Substitutions in a minibinder directed at a bacterial molybdopterin synthase sulfur carrier subunit

Target, the sulfur carrier subunit: MDINLYATLRPIVGQKTIEVDLQPDANAQDLLDALVAKYPSMQEELLDEQMRLLPHMKMFINGREVVYLEEKFDYILKSTDTIDIFPPVGGG

Starting binder, 85 residues: NLFLVLLKIKKMIKNLKKVIKEINPKYKVTESGYMIDEDGTPTGLDLVIEKDGIAKILDLELKDYSDDNAESIAIEMVREALKGQ

The predicted pose of the binder on its target:
């Protein structure tokens, strides 16, 4: 599963797009868990202590922000999905 | 001078929003930011453009924000990205 990163997230991983390995029927939360498992230093930028996406971070699935999906983070990922994670305006 | 570059970035984002509305009034820029390198130097712009509940993220890589042509280059990138939309 490929994830597109923007702004201040890119320097952490050194590239625009990263890959994470997911089990079949993984959901959006599983993707976030796998991302931090692969890049542990990203947890403070991306997730709270409960492993939930920080409120100022935007995660998009096929251009739709995940918090506006009916399933929210229980959304089951498809191999064709486009994933984008965008930090807040004013990056630094 | 980083402060001057950041002021130029703010102006460029404002003008890019105008161009995006000119292309299609239904587009709304919902987020905007800039990319930085390891030294904290801006290297590009990111824009989130929404239409009909669907976001498109434009990644505008720019080498020199102090260049007089930087805004014109960014505008052309936006026009090309939204061509036929």
């Amino acid at each position: 599963m490929d994830i597109n990163l923007y702004a201040t997230l890119r320097p952490i991983v050194g590239q625009k797009t990263i890959e994470v390995d997911l089990q079949p029927d993984a959901n959006a939360q599983d993707l976030l868990d796998a991302l931090v498992a692969k890049y542990p230093s990203m947890q403070e930028e991306l997730l709270d202590e409960q492993m939930r996406l920080l409120p100022h971070m935007k995660m998009f699935i096929n251009g739709r922000e995940v918090v506006y999906l009916e399933e929210k983070f229980d959304y089951i990922l498809k191999s064709t999905d486009t994933i984008d994670i965008f930090p807040p305006v004013g990056g630094g | 001078n980083l402060f001057l570059v950041l002021l130029k970035i703010k102006k460029m984002i404002k003008n890019l929003k105008k161009v995006i509305k000119e292309i299609n009034p239904k587009y709304k820029v919902t987020e905007s930011g800039y990319m930085i390198d390891e030294d904290g130097t801006p290297t590009g712009l990111d824009l989130v453009i929404e239409k009909d509940g669907i976001a498109k993220i434009l990644d505008l890589e720019l080498k020199d924000y102090s260049d007089d042509n930087a805004e014109s280059i960014a505008i052309e990138m936006v026009r090309e990205a939204l061509k036929g939309q």

The site considered here comprised target strand residues K58, F60, D84 and F86, helical R10 and P11, and loop residues Y6, A7, K16, N62 to R64 and P87 to V89. All structures and binding outcomes were computed, and none was measured. Each round modified the best design so far, called the reference, and substitutions were carried forward only where stated. The starting binder could not be placed confidently on the target.

Round 1 introduced I36Y+D59Q in the binder's first and third strands, where no contacts could yet be assigned. The variant was predicted to bind more weakly than the reference. It also lacked a reliable placement, leaving no structural explanation.

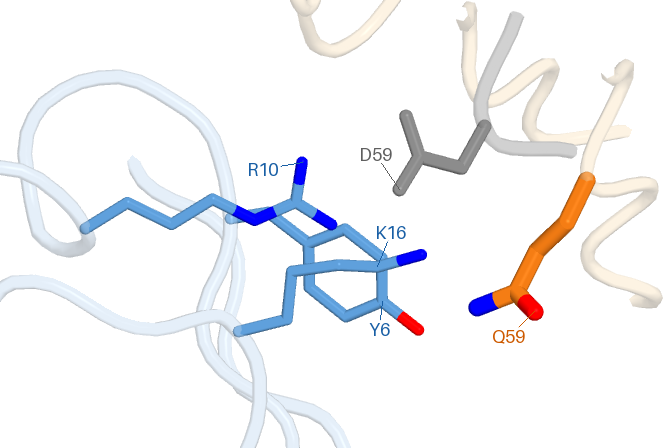
D59Q near target Y6, R10 and K16, with the old side chain gray, the new one orange and target residues blue, as in all close-ups. Each close-up shows one of several predicted models, with close polar atoms joined by dashes; some don't hold up in repeat predictions, and the text doesn't count them.

Round 2 introduced E31A+V48S in the first and second strands, again at positions without known partners. Weaker binding was computed. The binding mode remained uncertain, so neither the lost charge nor the lost hydrophobic side chain could be blamed.

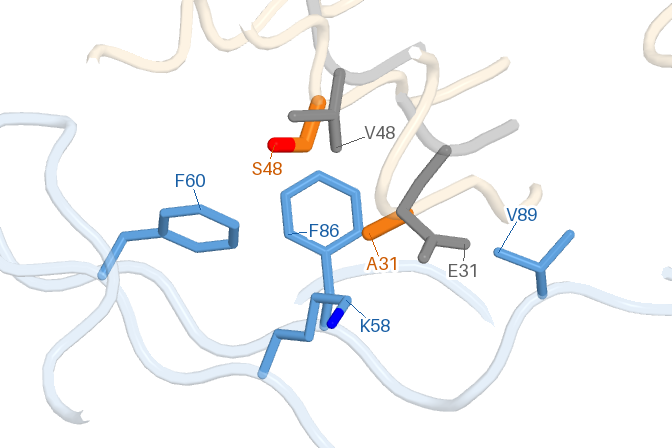
E31A+V48S with target K58, F60, F86 and V89.

Round 3 introduced E31A+G33S, both in the first strand of the still unplaced binder. Predicted binding was greatly improved, and this variant became the reference. A confident complex emerged in which binder A31 lay against target K58 and F86, while binder S33 met target F86 and P88 and hydrogen-bonded to the backbone of P87 and V89. Since E31A had not sufficed alongside V48S, serine's small hydroxyl may have anchored the target's tail, although G33S was never tested alone.

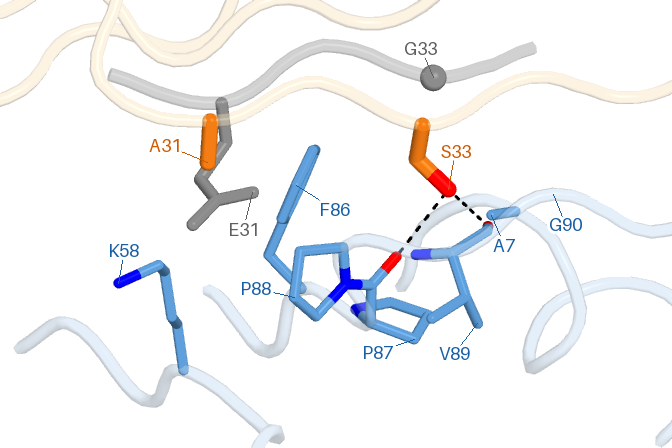
E31A+G33S with target K58, F86, P87, P88 and V89.

Round 4 introduced I36E+I54Q. Binder I36 had shared a backbone hydrogen bond with target G91, and I54, in the third strand, had rested on target R64. On evaluation, the variant was expected to bind less strongly than the reference. E36 kept no persistent contact, while Q54 shifted to target G63 and hydrogen-bonded to the N62 backbone. The new bond apparently did not compensate for the contacts surrendered.

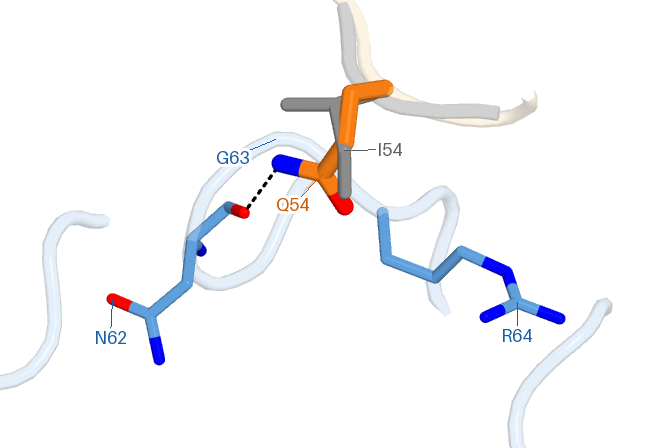
I54Q with target N62, G63 and R64.

Round 5 introduced M35R+A55V+E61R. Binder M35 had touched target A7, T8, G91 and G92. A55 had fitted against target F60 and G63, with a backbone hydrogen bond to G63, and E61 had formed a salt bridge with target K16. The computation gave much weaker binding, and no dependable complex remained. Charge reversal opposite K16, crowding at position 55 and a charge replacing methionine were all plausible causes.

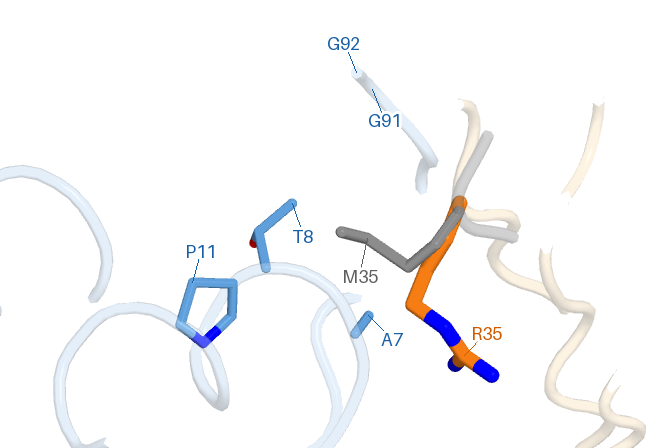
M35R with target A7, T8, P11, G91 and G92.

Round 6 introduced Y34K+D46E+A55K. Binder Y34 had contacted target G90 and bonded to G91 backbone to backbone, D46 in the second strand had touched target F86, and A55 had adjoined target F60 and G63. Modelled binding was severely impaired. The binder could no longer be positioned with confidence, perhaps because lysine was too long for the space alanine had occupied, though the other substitutions could have contributed.

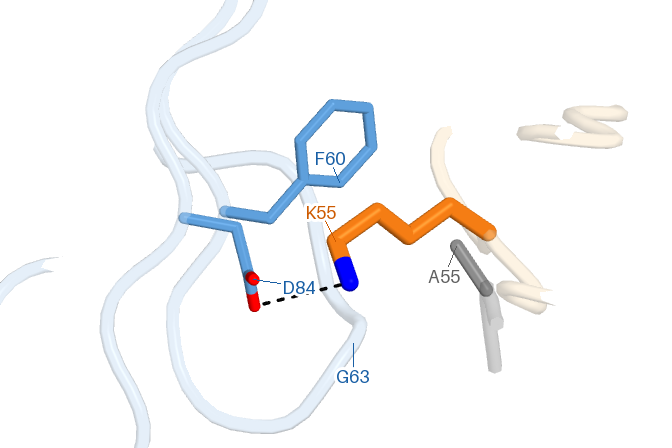
A55K with target F60, G63 and D84.

Round 7 introduced Y34R+D46N+E61Q, at binder residues that had engaged target G90 and G91, F86, and K16, respectively. This binder was predicted to bind more weakly than the reference. N46 retained target F86, added Y6 and hydrogen-bonded to the A7 backbone, but R34 only grazed target A7 and Q61 only grazed target R10. Binder M35 lost target A7 and T8 as binder I36 reached T8 and P11. Losing the salt bridge and the hold on the tail probably outweighed the gains.

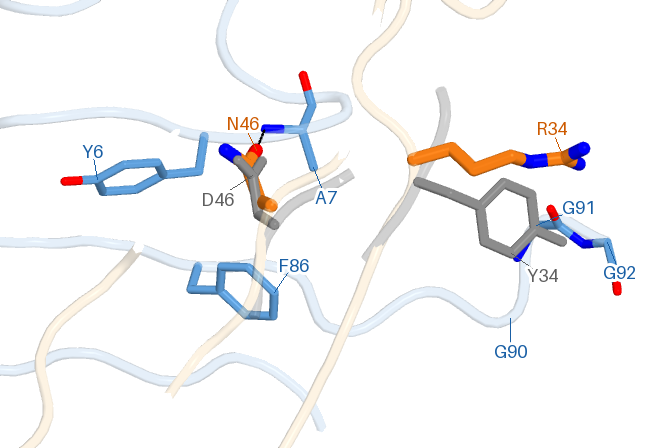
D46N and Y34R with target Y6, A7, F86, G90 and G91.

Round 8 introduced D46F+E61Y, replacing the binder acids that had touched target F86 and paired with target K16. Far weaker binding was calculated, with no trustworthy placement. Either ring might have been responsible, but this was another setback in which position 61 had lost its negative charge.

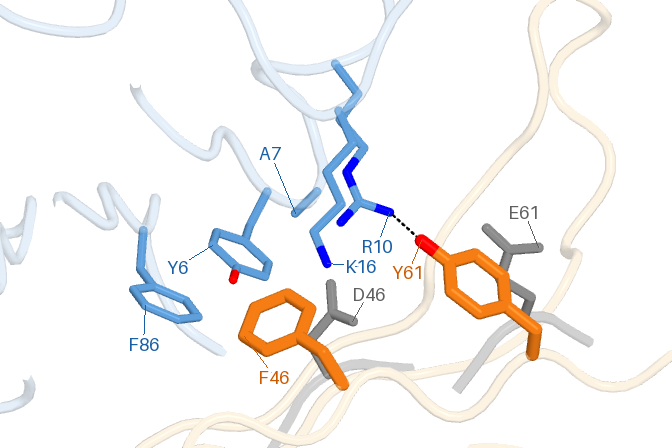
D46F+E61Y with target Y6, A7, R10, K16 and F86.

Round 9 introduced S33G+A55P+I57Q. Binder S33 had bonded to the backbone of target P87 and V89, A55 to that of G63, and I57 had nestled among target Y6, F60, D84 and F86. Predicted binding deteriorated sharply, and the complex became uncertain. Each change offered an explanation: glycine has no hydroxyl, proline has no backbone NH and disrupts strands, and glutamine brings polarity to a largely aromatic patch.

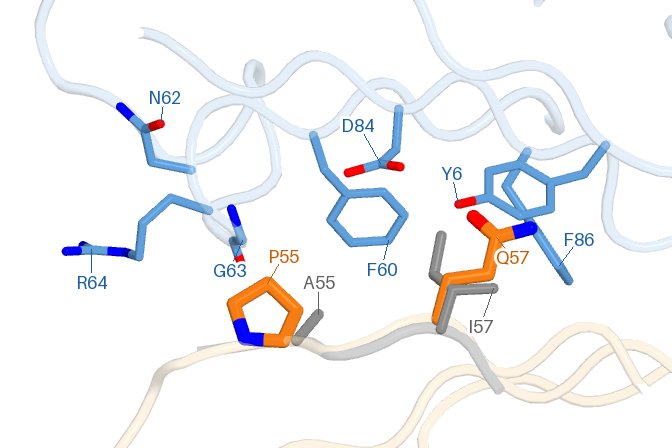
I57Q and A55P, laid onto the earlier design's pose, with target Y6, F60, G63, D84 and F86.

Round 10 introduced M35N+D59E. Binder M35 had lain against target A7, T8, G91 and G92, and D59 had formed salt bridges with target R10 and K16. The variant was expected to bind about as strongly as the reference, which was retained. N35 hydrogen-bonded to the target A7 backbone, and the longer E59 kept target R10 but exchanged K16 for Y6. Binder A31 gained target P88, while binder E50 approached the like-charged target E65. Gains and losses may have cancelled.

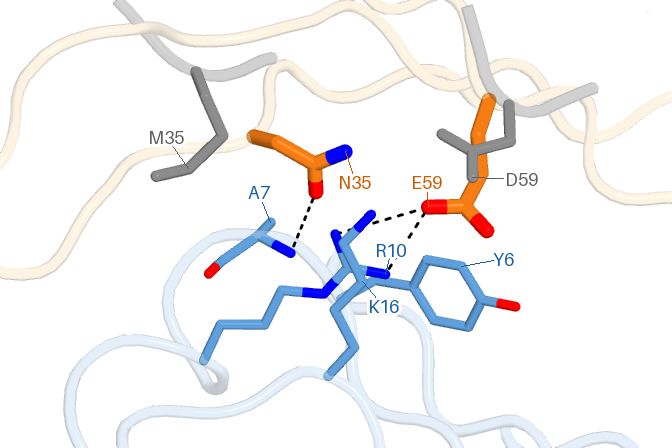
M35N+D59E with target Y6, A7, R10 and K16, the old binder laid onto the new pose.

Round 11 introduced I36L+A55T, at binder residues whose backbones had bonded to target G91 and G63, respectively. Computed binding was much weaker. L36 had no lasting partner, and although T55 preserved alanine's contacts, binder V48 lost target F60. Branched threonine may have pushed the neighboring strand away, but these modest changes did not fully explain so large a drop.

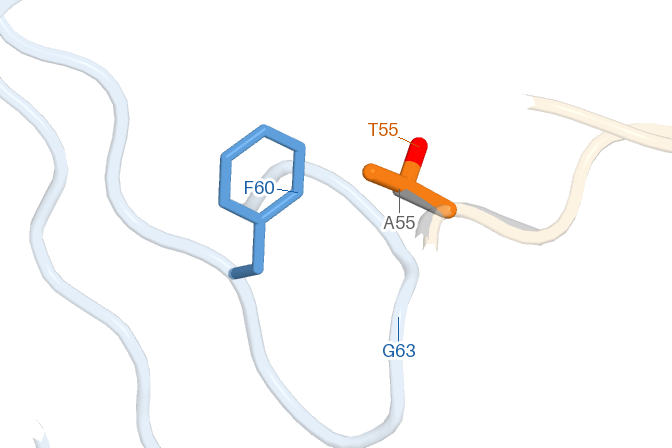
A55T with target F60 and G63.

Round 12 introduced S33V+Y34F, removing a hydroxyl from each of two binder residues that had held the target's tail, S33 at F86 to V89 and Y34 at G90 and G91. Binding was predicted to be impaired. V33 touched target A7, F86 and P88 without serine's hydrogen bonds, and F34 made no stable contact. Binder D46 gained a bond to the target A7 backbone, but binder M35 lost target T8 and binder E50 neared target E65. Nonpolar contact seemed a poor replacement for hydrogen bonding to the tail.

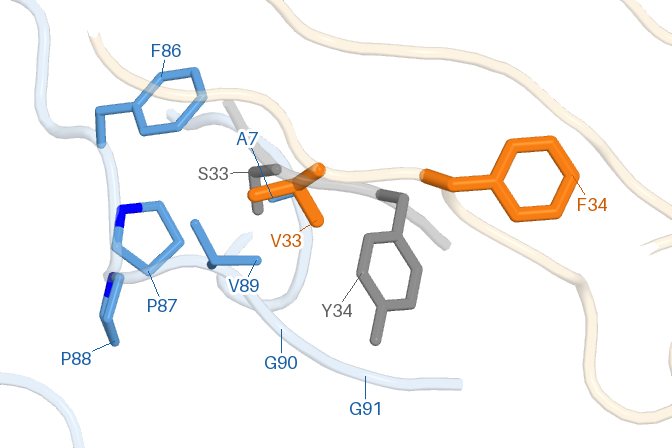
S33V+Y34F with target A7, F86, P87, P88, V89 and G90.

Round 13 introduced A55V+D59Y. Binder A55 had sat against target F60 and G63, and D59 had paired with target R10 and K16. The variant was modelled as binding far more weakly than the reference and had no confident placement. Valine again suggested crowding, but tyrosine's inability to form salt bridges was an equally plausible cause.

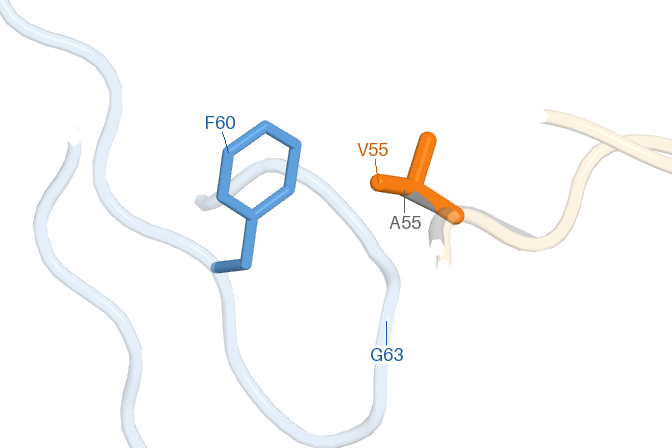
A55V with target F60 and G63.

Round 14 introduced I36V+D46T+A55S, at binder residues that had contacted target G91, F86, and F60 and G63, respectively. The calculation indicated weaker binding. V36 merely brushed target G91 and G92, while S55 kept target F60 and the backbone bond but no longer packed against G63. Binder T46 and D59 both gained target Y6, yet binder I57 lost target F86. Even these conservative changes may have loosened the fit over the aromatic patch.

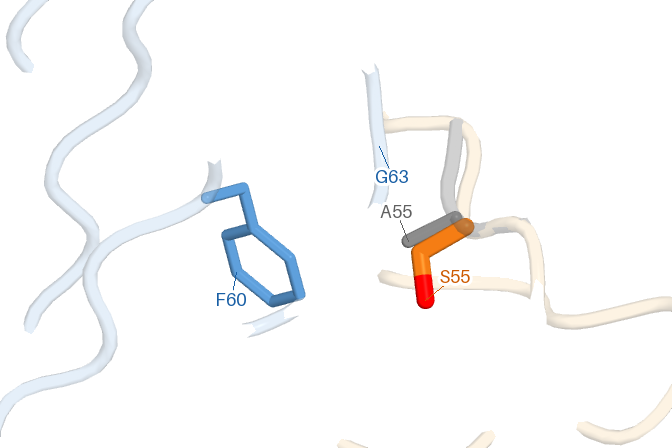
A55S with target F60 and G63.

Round 15 introduced S32T+D59E. Binder S32 had only skimmed target F86, P88 and V89, and D59 had bridged target R10 and K16. Predicted binding was improved, and the variant became the reference. T32 formed a backbone hydrogen bond with target V89 and touched G92. The round 10 changes at binder E59, A31 and E50 recurred, and binder I57 lost target F60. Because D59E had given no net gain alongside M35N, strand-favoring threonine was the likelier contributor, perhaps by aligning the binder's backbone with the tail.

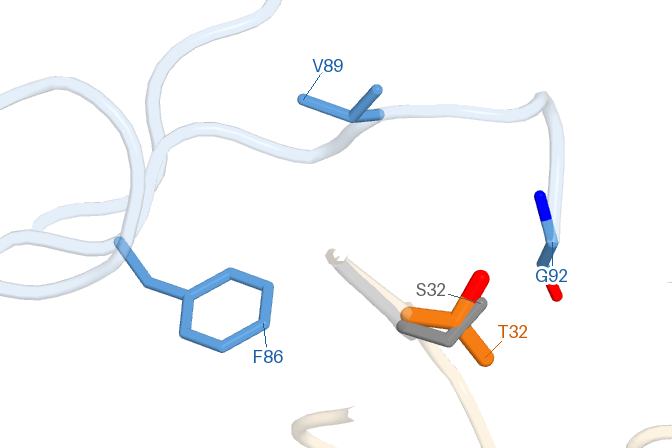
S32T with target F86, V89 and G92.

Round 16 introduced Y34H+L62S. Binder Y34 now rested on target V89 and G90, whereas loop residue L62 had no regular target partner. This binder was expected to bind less strongly than the reference. H34 retained only target G90, S62 stayed clear of the interface, and binder I57 regained target F60. The smaller ring may have covered the tail less well, although an effect of L62S on the binder's fold could not be excluded.

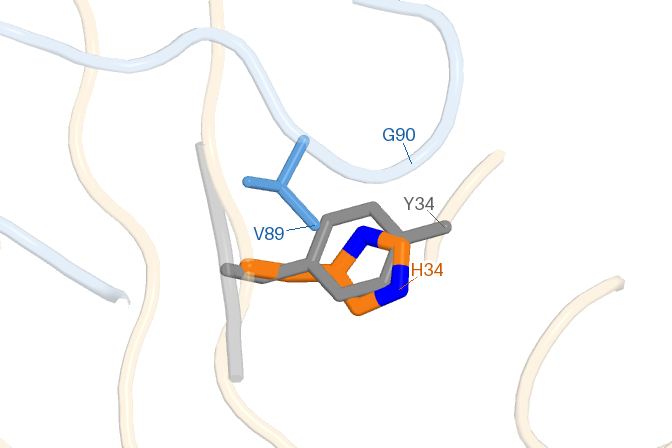
Y34H with target V89 and G90.

Round 17 introduced T30D+Y34I in the first strand, where binder T30 had marginally contacted target K58 and Y34 had covered target V89 and G90. Weaker binding was computed. D30 formed a salt bridge with target K58 but lay near the acidic E65, and I34 scarcely reached target V89 and G91. Binder M35 lost target T8, although binder I57 recovered target F60 and binder E50 moved away from E65. Repulsion and poorer tail contact may have offset the new ion pair.

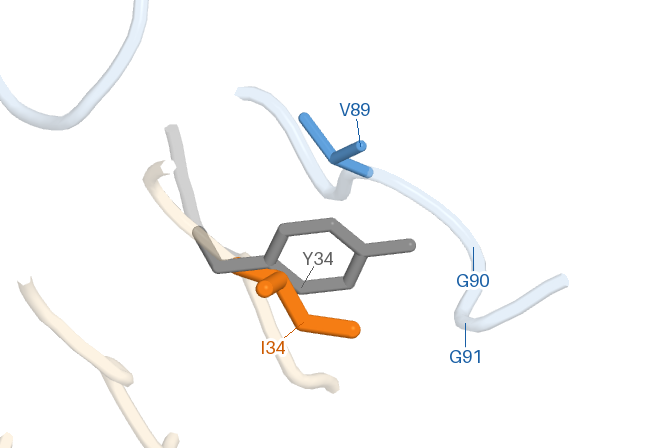
Y34I with target V89, G90 and G91.

Round 18 introduced T41S+D46F+E59D. Binder loop residue T41 had made no consistent contact, D46 had touched target F86, and E59 had engaged target Y6 and R10. Modelled binding was improved, and the variant became the reference. S41 remained uninvolved, F46 packed among target Y6, A7, R10 and F86, and D59 again bridged both R10 and K16. Binder I57 regained target F60, while binder Y34 lost target G90 and binder M35 lost target T8. The ring plausibly filled a surface that aspartate had left uncovered. Its benefit was not isolated, but the result pointed to E61Y as the likelier liability in round 8.

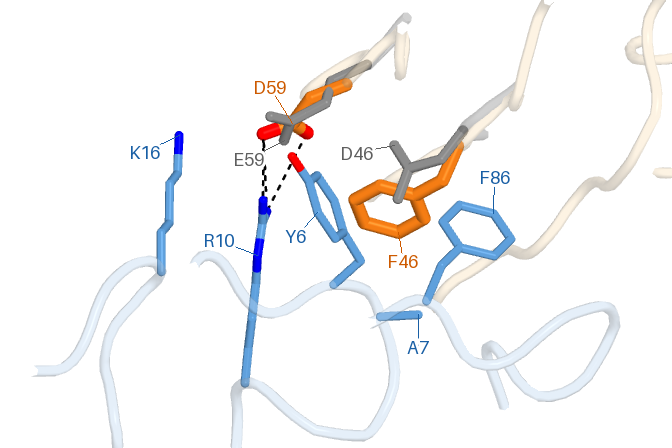
D46F and E59D with target Y6, A7, R10, K16 and F86.

Round 19 introduced I54A+A55R+D59K in the third strand, where the original residues had contacted target R64, F60 and G63, and R10 and K16, respectively. The variant was predicted to bind far more weakly than the reference, and no reliable complex was obtained. Lysine probably faced repulsion from the target's basic pair, while arginine may have overfilled position 55 and alanine offered R64 less surface.

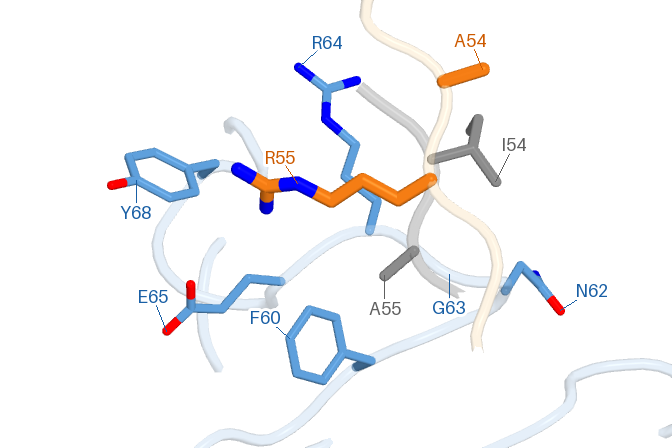
A55R and I54A with target F60, N62, G63, R64 and E65.

The round 18 design was the best overall, with a confidently modelled interface and far stronger predicted binding than the starting binder. It carried E31A+S32T+G33S+T41S+D46F, position 59 having returned to aspartate.

Final binder: NLFLVLLKIKKMIKNLKKVIKEINPKYKVTATSYMIDEDGSPTGLFLVIEKDGIAKILDLELKDYSDDNAESIAIEMVREALKGQ

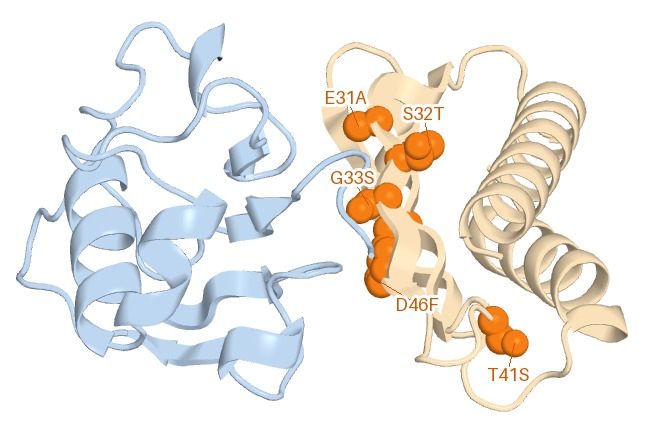
The final complex, with the target pale blue, the binder pale orange and side chains that differ from the start as orange spheres.

Overall, the predictions favored a hydrophobic center, with binder F46, V48 and I57 covering target Y6, F60 and F86. Along the first strand they favored a small A31 against target K58, F86 and P88, T32 pairing with the V89 backbone, and S33 bonding to the P87 backbone, with Y34 and I36 left in place. Binder M35 covered target A7 and P11, although asparagine appeared tolerable. The third strand called for nonpolar I54 against target R64, alanine at 55 against F60 and G63, and acids at 59 and 61 facing R10 and K16. The predictions disfavored anything larger than alanine at 55, loss of either acid or the position 33 hydroxyl, and polar replacements for I54 or I57. Because substitutions were always made in combination, these preferences for individual positions remained inferences.